# Fitting a helical minibinder to a helix and loop

A surface that mixes small nonpolar side chains, charged groups and exposed backbone poses a chemical problem: a binder must cover the nonpolar patches while giving any polar group it buries a substitute for water. Here that surface is formed mainly by a helix and an adjoining acidic loop. The target is a bacterial protein chain, possibly a single domain, annotated with the name "RNA signal recognition particle 4.5S RNA".

Target sequence: MTYIDGYLAPVPAHKREAYIALGKKTGAVLMEYGALRIVESWIDDESGDDSQFHAEDARGDLENRTDGMVTTFAQAMRTQGDEGVVFSWVEWPDKETRDRGLAAAMADPRMQVNDEEGAFDGKRLIASGFTPILEF

Starting minibinder, 70 residues: SSLSSEELAEMVLKNMEKNMKDLLDEIIRAAEKSDDDDDDEKVIKALRKFLRNLPFFWFQYEFAMYLLNS

Computed backbone of the complex, before any changes:
Amino acid sequence: MTYIDGYLAPVPAHKREAYIALGKKTGAVLMEYGALRIVESWIDDESGDDSQFHAEDARGDLENRTDGMVTTFAQAMRTQGDEGVVFSWVEWPDKETRDRGLAAAMADPRMQVNDEEGAFDGKRLIASGFTPILEF
Amino acid sequence: SSLSSEELAEMVLKNMEKNMKDLLDEIIRAAEKSDDDDDDEKVIKALRKFLRNLPFFWFQYEFAMYLLNS
């Protein structure tokens, strides 16, 4: 079974190309240390109205909800200005390979960020490891 | 042969320490040569570089602690 590291980050649209360049550099390092597949994806603001994903009774609650209640990735990341959301994941053969590979990557100088490679605020990145519980 | 969780954690922390030291030394060197406004810009640039790496250093620390407790 694979093991997955998942990530969400807000990224200014005008820094999207800088983000892709950073991802090529860091992705190459992760692949060198045993990652099987890496996907970096940008939020699609036109992918549908979130009201269509809730029961009819809940739609009234959503229309009357107060600030701080979130139903979308953009709301969860508190995006501002021209920010989009990057939804990313790294697939590993297993957790043991991930622990060793990620440790090696984190010790690799190619993973350091500099001024020209600052594509997003690292403090706003959220991340977790995941064990797949169902696959088709 | 593979490294133990403790050896992996130590490797991560050692890299973090070295990179933090190198960046702090860069700030110190810029400050020691500062005699005018252009030199102040160099200090600010070195500080910004250090601050941009802080989230990565924090992830290194947290991951090392994870490895030590696993």
């Amino acid at each position: 079974m694979t093991y997955i590291d998942g990530y969400l980050a807000p990224v200014p649209a005008h820094k999207r190309e800088a983000y892709i360049a950073l991802g090529k550099k860091t992705g190459a390092v992760l692949m060198e240390y045993g990652a099987l597949r890496i996907v970096e994806s940008w939020i699609d603001d036109e992918s549908g109205d979130d009201s269509q994903f809730h029961a009819e009774d809940a739609r009234g609650d959503l229309e009357n909800r107060t600030d701080g209640m979130v139903t979308t990735f953009a709301q969860a990341m508190r995006t501002q200005g021209d920010e989009g959301v990057v939804f990313s994941w790294v697939e590993w053969p297993d957790k043991e390979t991930r622990d060793r590979g990620l440790a090696a990557a984190m010790a690799d100088p190619r993973m350091q960020v500099n001024d020209e490679e600052g594509a997003f605020d690292g403090k706003r990145l959220i991340a977790s490891g995941f064990t797949p519980i169902l696959e088709f | 042969s593979s490294l133990s969780s403790e050896e992996l954690a130590e490797m991560v922390l050692k890299n973090m320490e070295k990179n933090m030291k190198d960046l702090l030394d860069e700030i110190i060197r810029a400050a020691e040569k500062s005699d005018d406004d252009d030199d102040d810009e160099k200090v600010i640039k070195a500080l910004r570089k250090f601050l941009r790496n802080l989230p990565f250093f924090w992830f290194q620390y947290e991951f090392a602690m994870y490895l030590l407790n696993s």

The binder's first helix lies against the target around Arg100, Ala103 and Ala107. Its second helix runs from the target loop at Val113 and Asp115, across Met106, to Asp99.

All structures and changes in binding described here come from computation, not experiment. Each variant makes one replacement in the parent sequence, meaning the best binder design up to that point.

## 1. p.Leu67His

Leu67, near the end of the binder's second helix, rests against target Asp99. Replacing it with histidine is predicted to impair binding severely, and no reliable bound arrangement emerges. Although histidine could in principle hydrogen bond to aspartate, its flat ring may fit poorly in a space suited to leucine's branched chain.

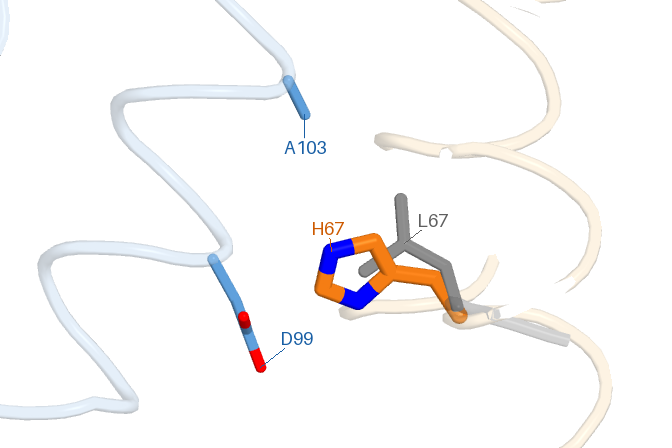
The p.Leu67His variant laid onto the parent's pose, with the old side chain gray, the new one orange, and target Asp99 and Ala103 blue. Each close-up shows one of several predicted models, with close polar atoms joined by dashes; a bond that most other predictions lack is treated as absent in the text.

## 2. p.Gln60Met

Methionine replaces Gln60 of the binder's second helix, which lies against target Met106 and hydrogen bonds to its backbone. Predicted affinity falls sharply, and the variant cannot be placed on the target with confidence. Methionine is similar in size but has no amide, so the likely cost is a target backbone group left without its partner.

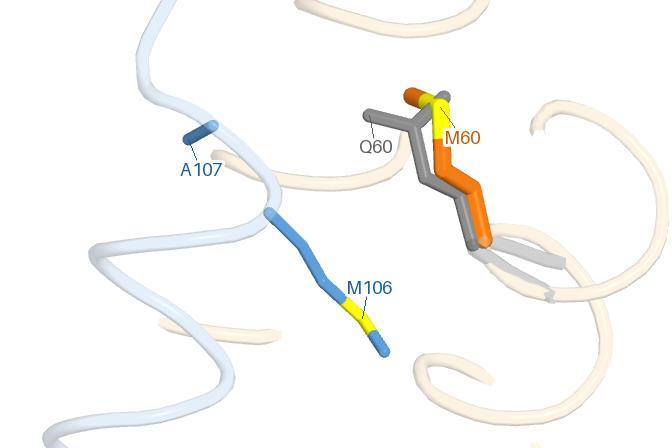
The p.Gln60Met variant laid onto the parent's pose, beside target Met106 and Ala107.

## 3. p.Phe59Leu

The neighboring binder residue, Phe59, contacts target Leu125 and here becomes leucine. Predicted affinity is essentially unchanged, and the parent sequence keeps phenylalanine. Leu59 gives up the Leu125 contact and only grazes target Met106, which suggests that the aromatic ring contributes little that a smaller nonpolar group cannot.

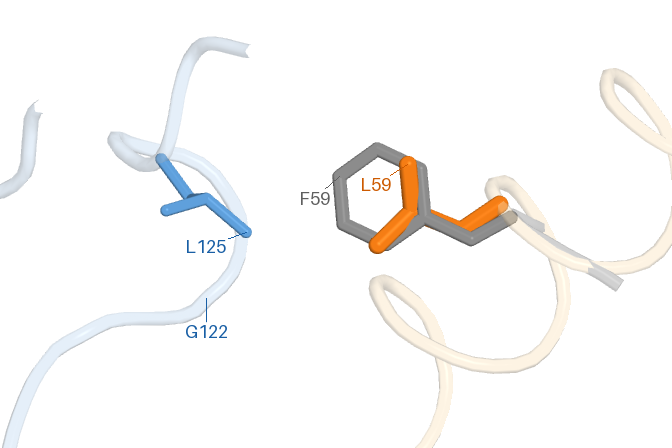
The p.Phe59Leu replacement with target Gly122 and Leu125.

## 4. p.Tyr66Phe

Tyr66, in the binder's second helix, leans on target Asp99 and hydrogen bonds to it. Phenylalanine keeps the ring and removes only the hydroxyl group. This replacement is expected to reduce affinity greatly, and the binding geometry becomes uncertain. The hydrogen bond probably matters because covering a carboxylate is costly unless a donor replaces the displaced water.

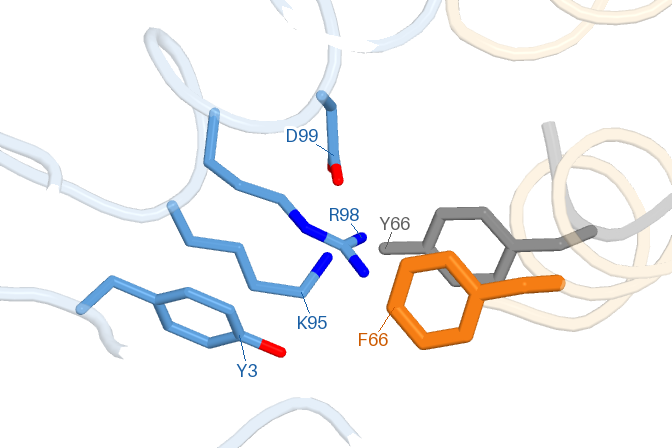
The p.Tyr66Phe replacement with target Tyr3, Lys95, Arg98 and Asp99.

## 5. p.Gln60Arg

Arginine now takes the place of binder Gln60, the partner of the target's Met106 backbone. The result is a steep fall in predicted affinity, with no dependable model of the complex. Arginine can donate hydrogen bonds, but it is longer and charged, and presumably cannot put a donor where glutamine does.

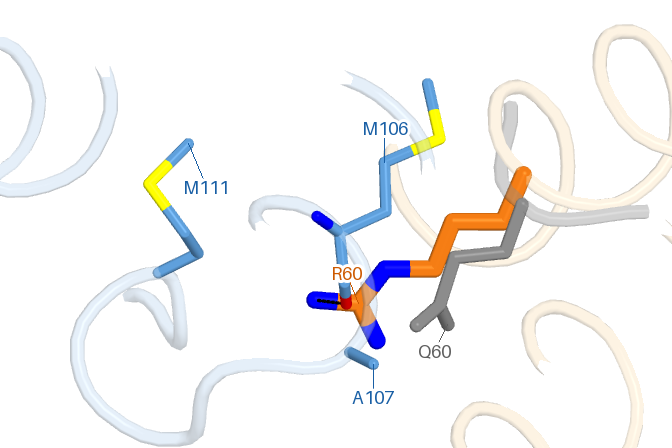
The p.Gln60Arg replacement with target Met106, Ala107 and Met111.

## 6. p.Arg52Lys

Arg52, in the binder's second helix, hydrogen bonds to the backbone of Asp115 in the target loop. Exchanging it for lysine leaves predicted affinity about level, so the parent sequence stands. Lys52 keeps both the positive charge and the backbone bond, implying that arginine's guanidinium group is not specifically required.

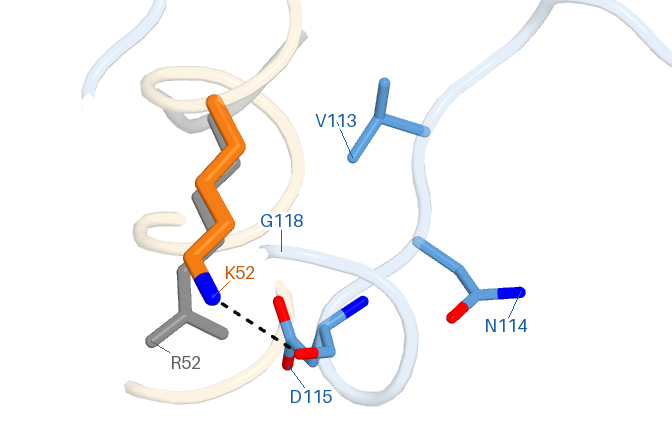
The p.Arg52Lys replacement with target Val113, Asn114, Asp115 and Gly118.

## 7. p.Val12Ala

In the binder's first helix, Val12 nestles against target Ala103 and Met106. Shortening it to alanine is predicted to impair binding greatly, and the binder's position is no longer well defined. Alanine generally favors a helix more than valine does, so the likelier explanation is a gap left in the nonpolar packing.

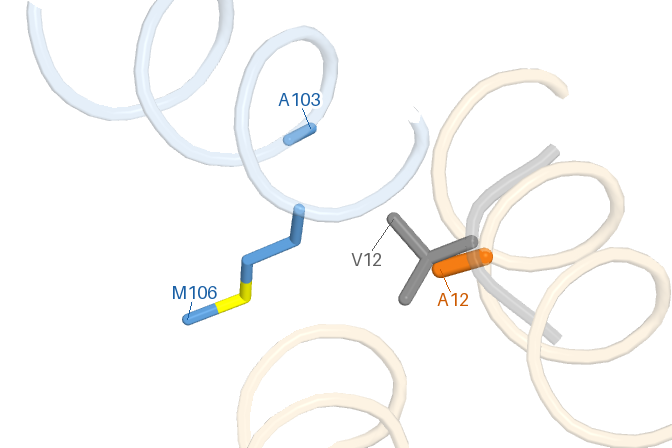
The p.Val12Ala variant laid onto the parent's pose, beside target Ala103 and Met106.

## 8. p.Arg52Asn

Binder Arg52, bonded to the backbone of target Asp115, is replaced by the shorter, neutral asparagine. Predicted affinity rises, and this variant becomes the parent sequence.

Asn52 hydrogen bonds to the backbone of target Glu116 as well as Asp115, and binder Asn53 gains packing against target Val113. A compact amide may let the loop settle more closely than either arginine or lysine allows. Although the loop is acidic, matching its backbone appears to count for more here than opposing its charge.

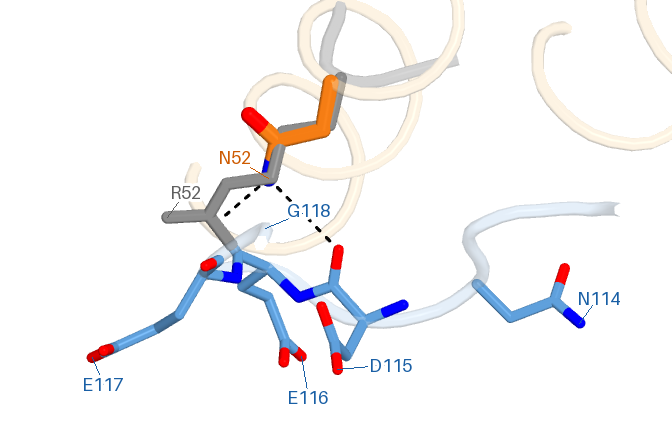
The p.Arg52Asn replacement with the target loop from Asn114 to Gly118.

## 9. p.Gln60Met

With Asn52 in the binder, methionine is again substituted for Gln60, which still bonds to the backbone of target Met106. The replacement is expected to reduce affinity drastically and yields no trustworthy pose. The added contacts at the loop apparently cannot make up for the missing amide.

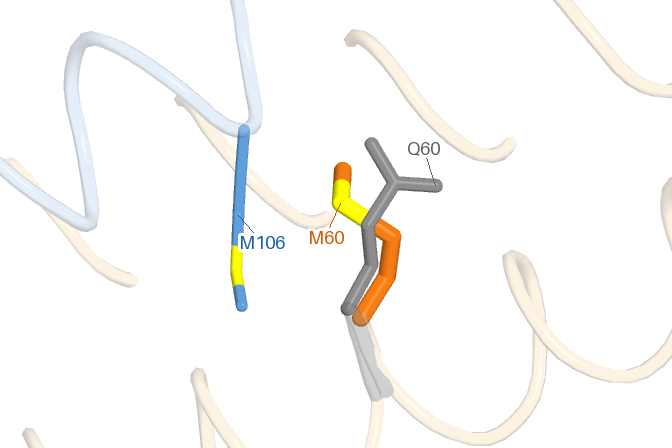
The p.Gln60Met variant laid onto the parent's pose, beside target Met106.

## 10. p.Asn53His

Binder Asn53 sits against target Val113 and hydrogen bonds to its backbone. With histidine in its place, predicted affinity falls steeply, and the model is too uncertain to assign new contacts. Histidine also carries polar nitrogens, but its bulkier ring may crowd the loop or present them at an unsuitable angle.

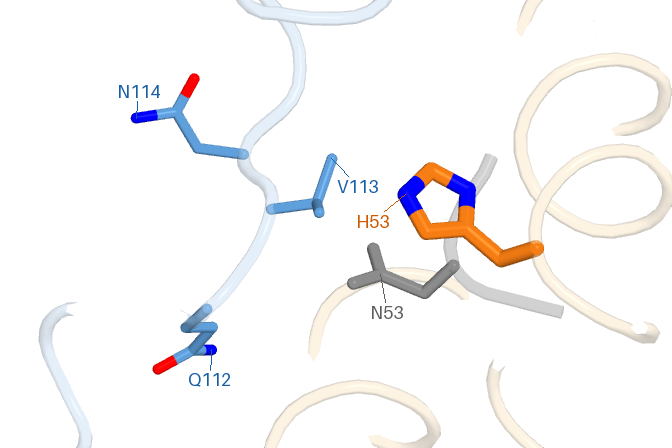
The p.Asn53His replacement with target Gln112, Val113 and Asn114.

## 11. p.Leu8Asp

Aspartate replaces Leu8 of the binder's first helix, which touches target Arg100 and Ala103. This is predicted to improve binding, and Asp8 joins Asn52 in the parent sequence.

Asp8 retains contact with both target residues and adds a salt bridge to Arg100. Leucine offers that arginine only a nonpolar surface, whereas a carboxylate complements its positive charge. Adding this attraction while preserving the packing is the probable source of the gain.

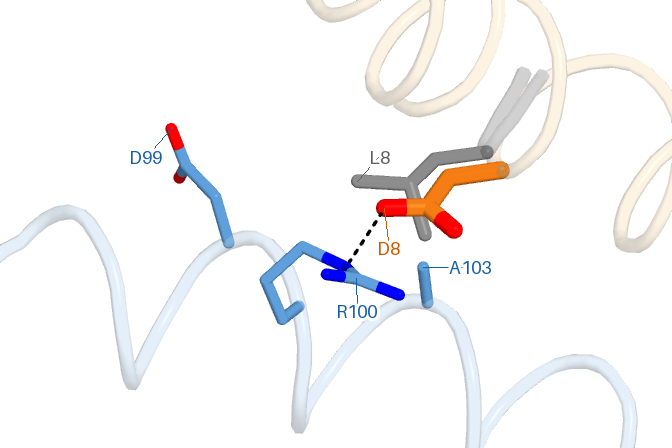
The p.Leu8Asp replacement with target Asp99, Arg100 and Ala103.

## 12. p.Gln60Met

The binder now carries Asp8 and Asn52 as methionine once more replaces Gln60, the residue bonded to target Met106. Predicted affinity again falls far below that of the parent sequence, with no convincing placement. The same result in three backgrounds suggests a local need for the amide that a salt bridge elsewhere does not relieve.

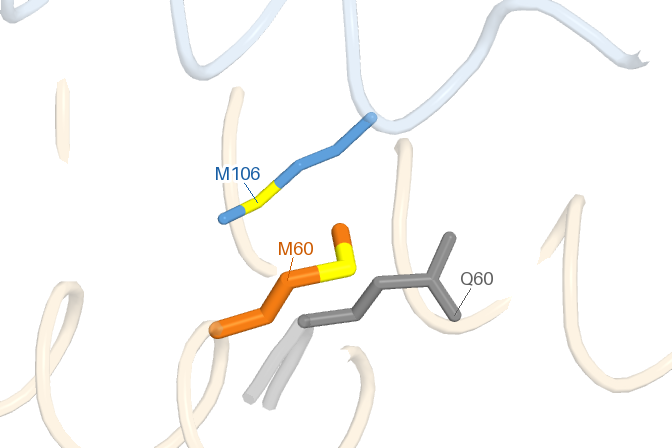
The p.Gln60Met replacement with target Met106.

## 13. p.Phe63Val

Phe63, in the binder's second helix, spreads its ring over target Asp99, Leu102, Ala103 and Met106. Valine at this position is predicted to impair binding severely, leaving the structure of the complex in doubt. It is probably too short to span these successive turns of the target helix.

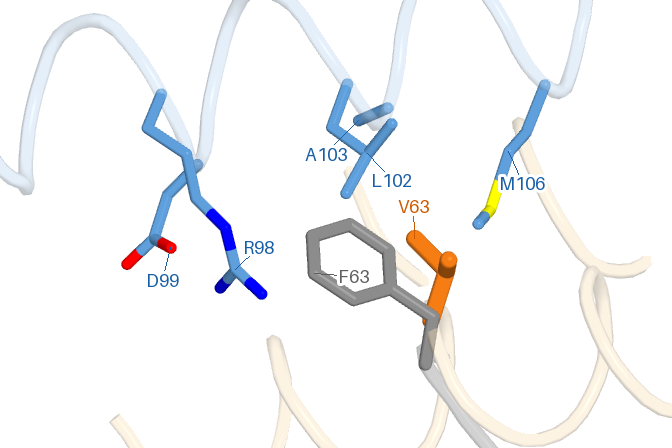
The p.Phe63Val variant laid onto the parent's pose, beside target Arg98, Asp99, Leu102, Ala103 and Met106.

## 14. p.Gln60Ala

Alanine removes most of binder Gln60, including the amide that bonds to the backbone of target Met106. A large fall in predicted affinity follows, and no bound orientation is well supported. Alanine is unlikely to crowd its neighbors, so loss of a well-placed hydrogen bond is the simplest explanation shared with methionine and arginine.

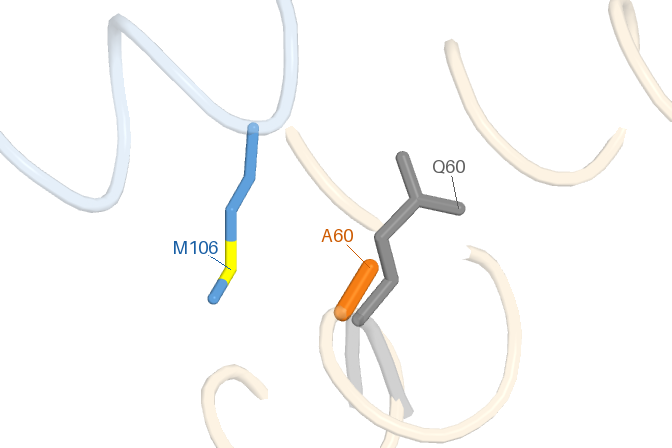
The p.Gln60Ala variant laid onto the parent's pose, beside target Met106.

## 15. p.Phe63Gln

Glutamine replaces binder Phe63 over the patch formed by target Asp99, Leu102, Ala103 and Met106. It is expected to reduce affinity sharply, and its contacts cannot be established. Glutamine reaches farther than valine, but a flexible polar chain seems a poor substitute for a broad ring on this mostly nonpolar surface.

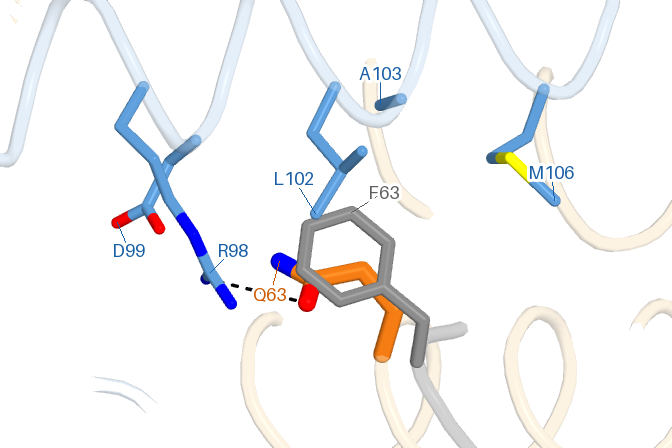
The p.Phe63Gln replacement with target Arg98, Asp99, Leu102, Ala103 and Met106.

## 16. p.Leu67Phe

Binder Leu67, in contact with target Asp99, is enlarged to phenylalanine. Predicted affinity falls a long way, and the variant finds no clear seat on the target. Since a nonpolar ring fares as poorly as histidine, shape may be the constraint, although leucine's modest contact does not by itself explain so large an effect.

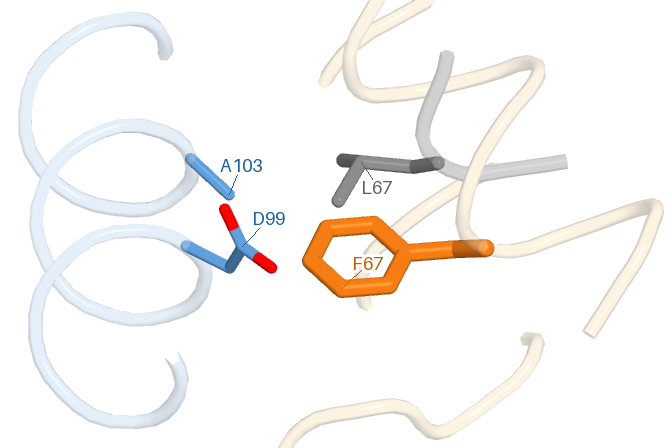
The p.Leu67Phe replacement with target Asp99 and Ala103.

## 17. p.Phe63Ile

Isoleucine is substituted for binder Phe63, whose ring covers the target helix between Asp99 and Met106. The replacement is predicted to impair binding greatly and gives no credible complex. Taken with valine and glutamine, it suggests that the site needs the breadth and flatness of the ring, and that hydrophobicity alone is insufficient.

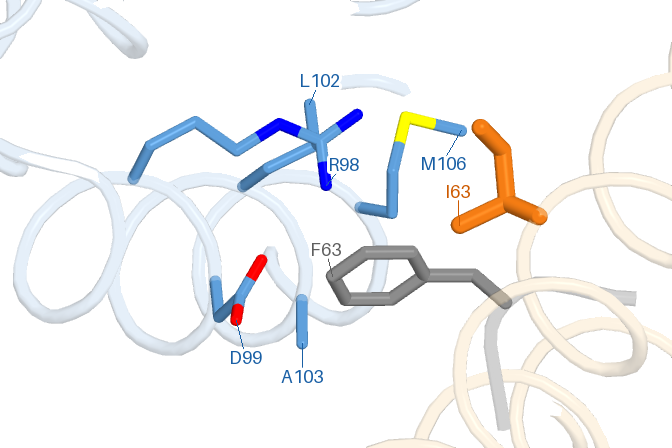
The p.Phe63Ile replacement with target Arg98, Asp99, Leu102, Ala103 and Met106.

## 18. p.Asn15Ala

Asn15, in the binder's first helix, touches target Ala107 and hydrogen bonds to its backbone. Changing it to alanine is expected to enhance affinity, and the replacement is carried into the parent sequence.

Ala15 still rests against target Ala107 but loses the hydrogen bond, so the contacts alone do not explain the gain. Alanine favors helices much more than asparagine and has no polar side chain to strip of water. These advantages may outweigh the lost bond.

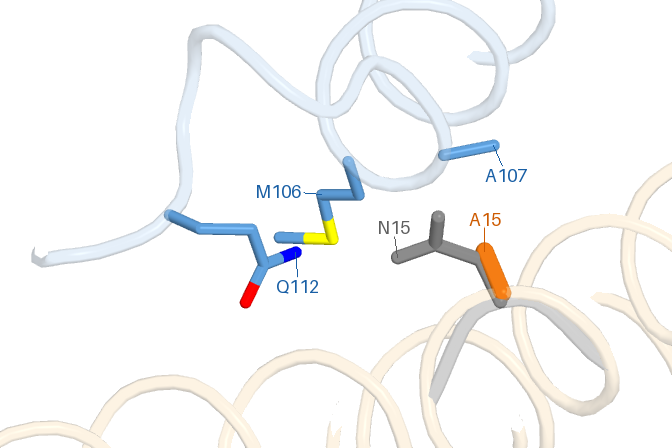
The p.Asn15Ala replacement with target Met106, Ala107 and Gln112.

## 19. p.Lys49Arg

Lys49, in the binder's second helix, only brushes target Val113, Asn114 and Asp115. Replacing it with arginine makes no appreciable difference to predicted affinity, and the parent sequence retains lysine. Arg49 skims the same residues, as might be expected when charge is conserved at the edge of an interface.

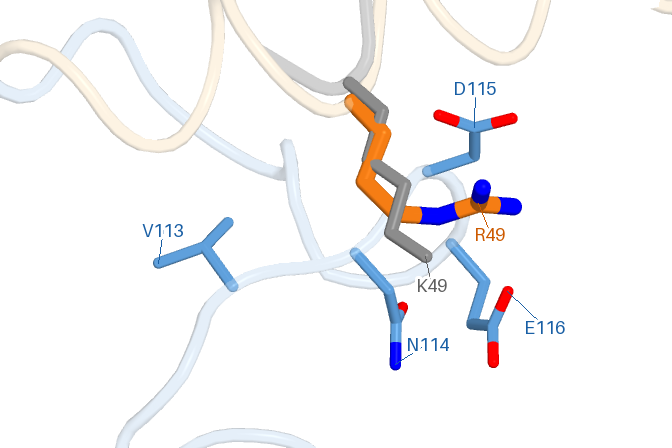
The p.Lys49Arg replacement with target Val113, Asn114, Asp115 and Glu116.

## What the predictions favor

The best design combines p.Leu8Asp, p.Asn15Ala and p.Arg52Asn. Its predicted affinity is far above that of the starting design, and its interface is modelled with confidence.

Final sequence: SSLSSEEDAEMVLKAMEKNMKDLLDEIIRAAEKSDDDDDDEKVIKALRKFLNNLPFFWFQYEFAMYLLNS

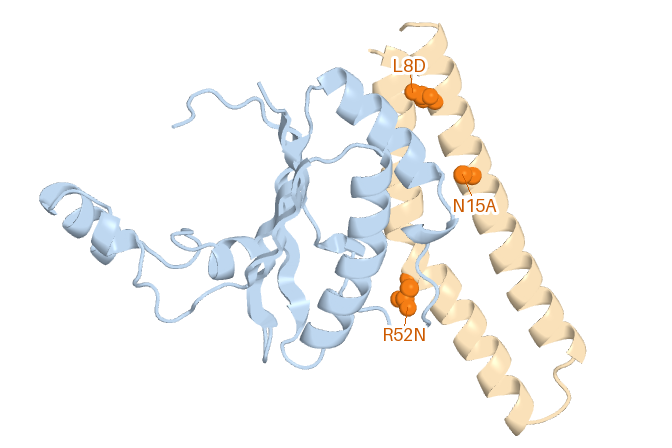
The final complex, with the target pale blue, the binder pale orange and the side chains that differ from the start as orange spheres.

Against the target helix, the predictions favor closely fitted nonpolar side chains: binder Val12 at target Ala103 and Met106, the aromatic Phe63 across the helix face, and Leu67 beside target Asp99. Binder Phe56 also contacts target Met106 and Met111, although its contribution is untested. Among these groups, the target appears to need precisely placed hydrogen bonds, from binder Gln60 to its Met106 backbone and from binder Tyr66 to its Asp99.

At the target loop, short neutral amides at binder positions 52 and 53 are favored as partners for the backbone. On the binder's first helix, the predictions prefer a carboxylate at position 8, facing target Arg100, and a small alanine at position 15, facing target Ala107. Binder positions 49 and 59 tolerate the conservative replacements tried.

The binder changes to avoid, on these predictions, are shrinking Val12, giving up the ring of Phe63, putting a ring at position 53 or 67, and removing the amide of Gln60 or the hydroxyl of Tyr66.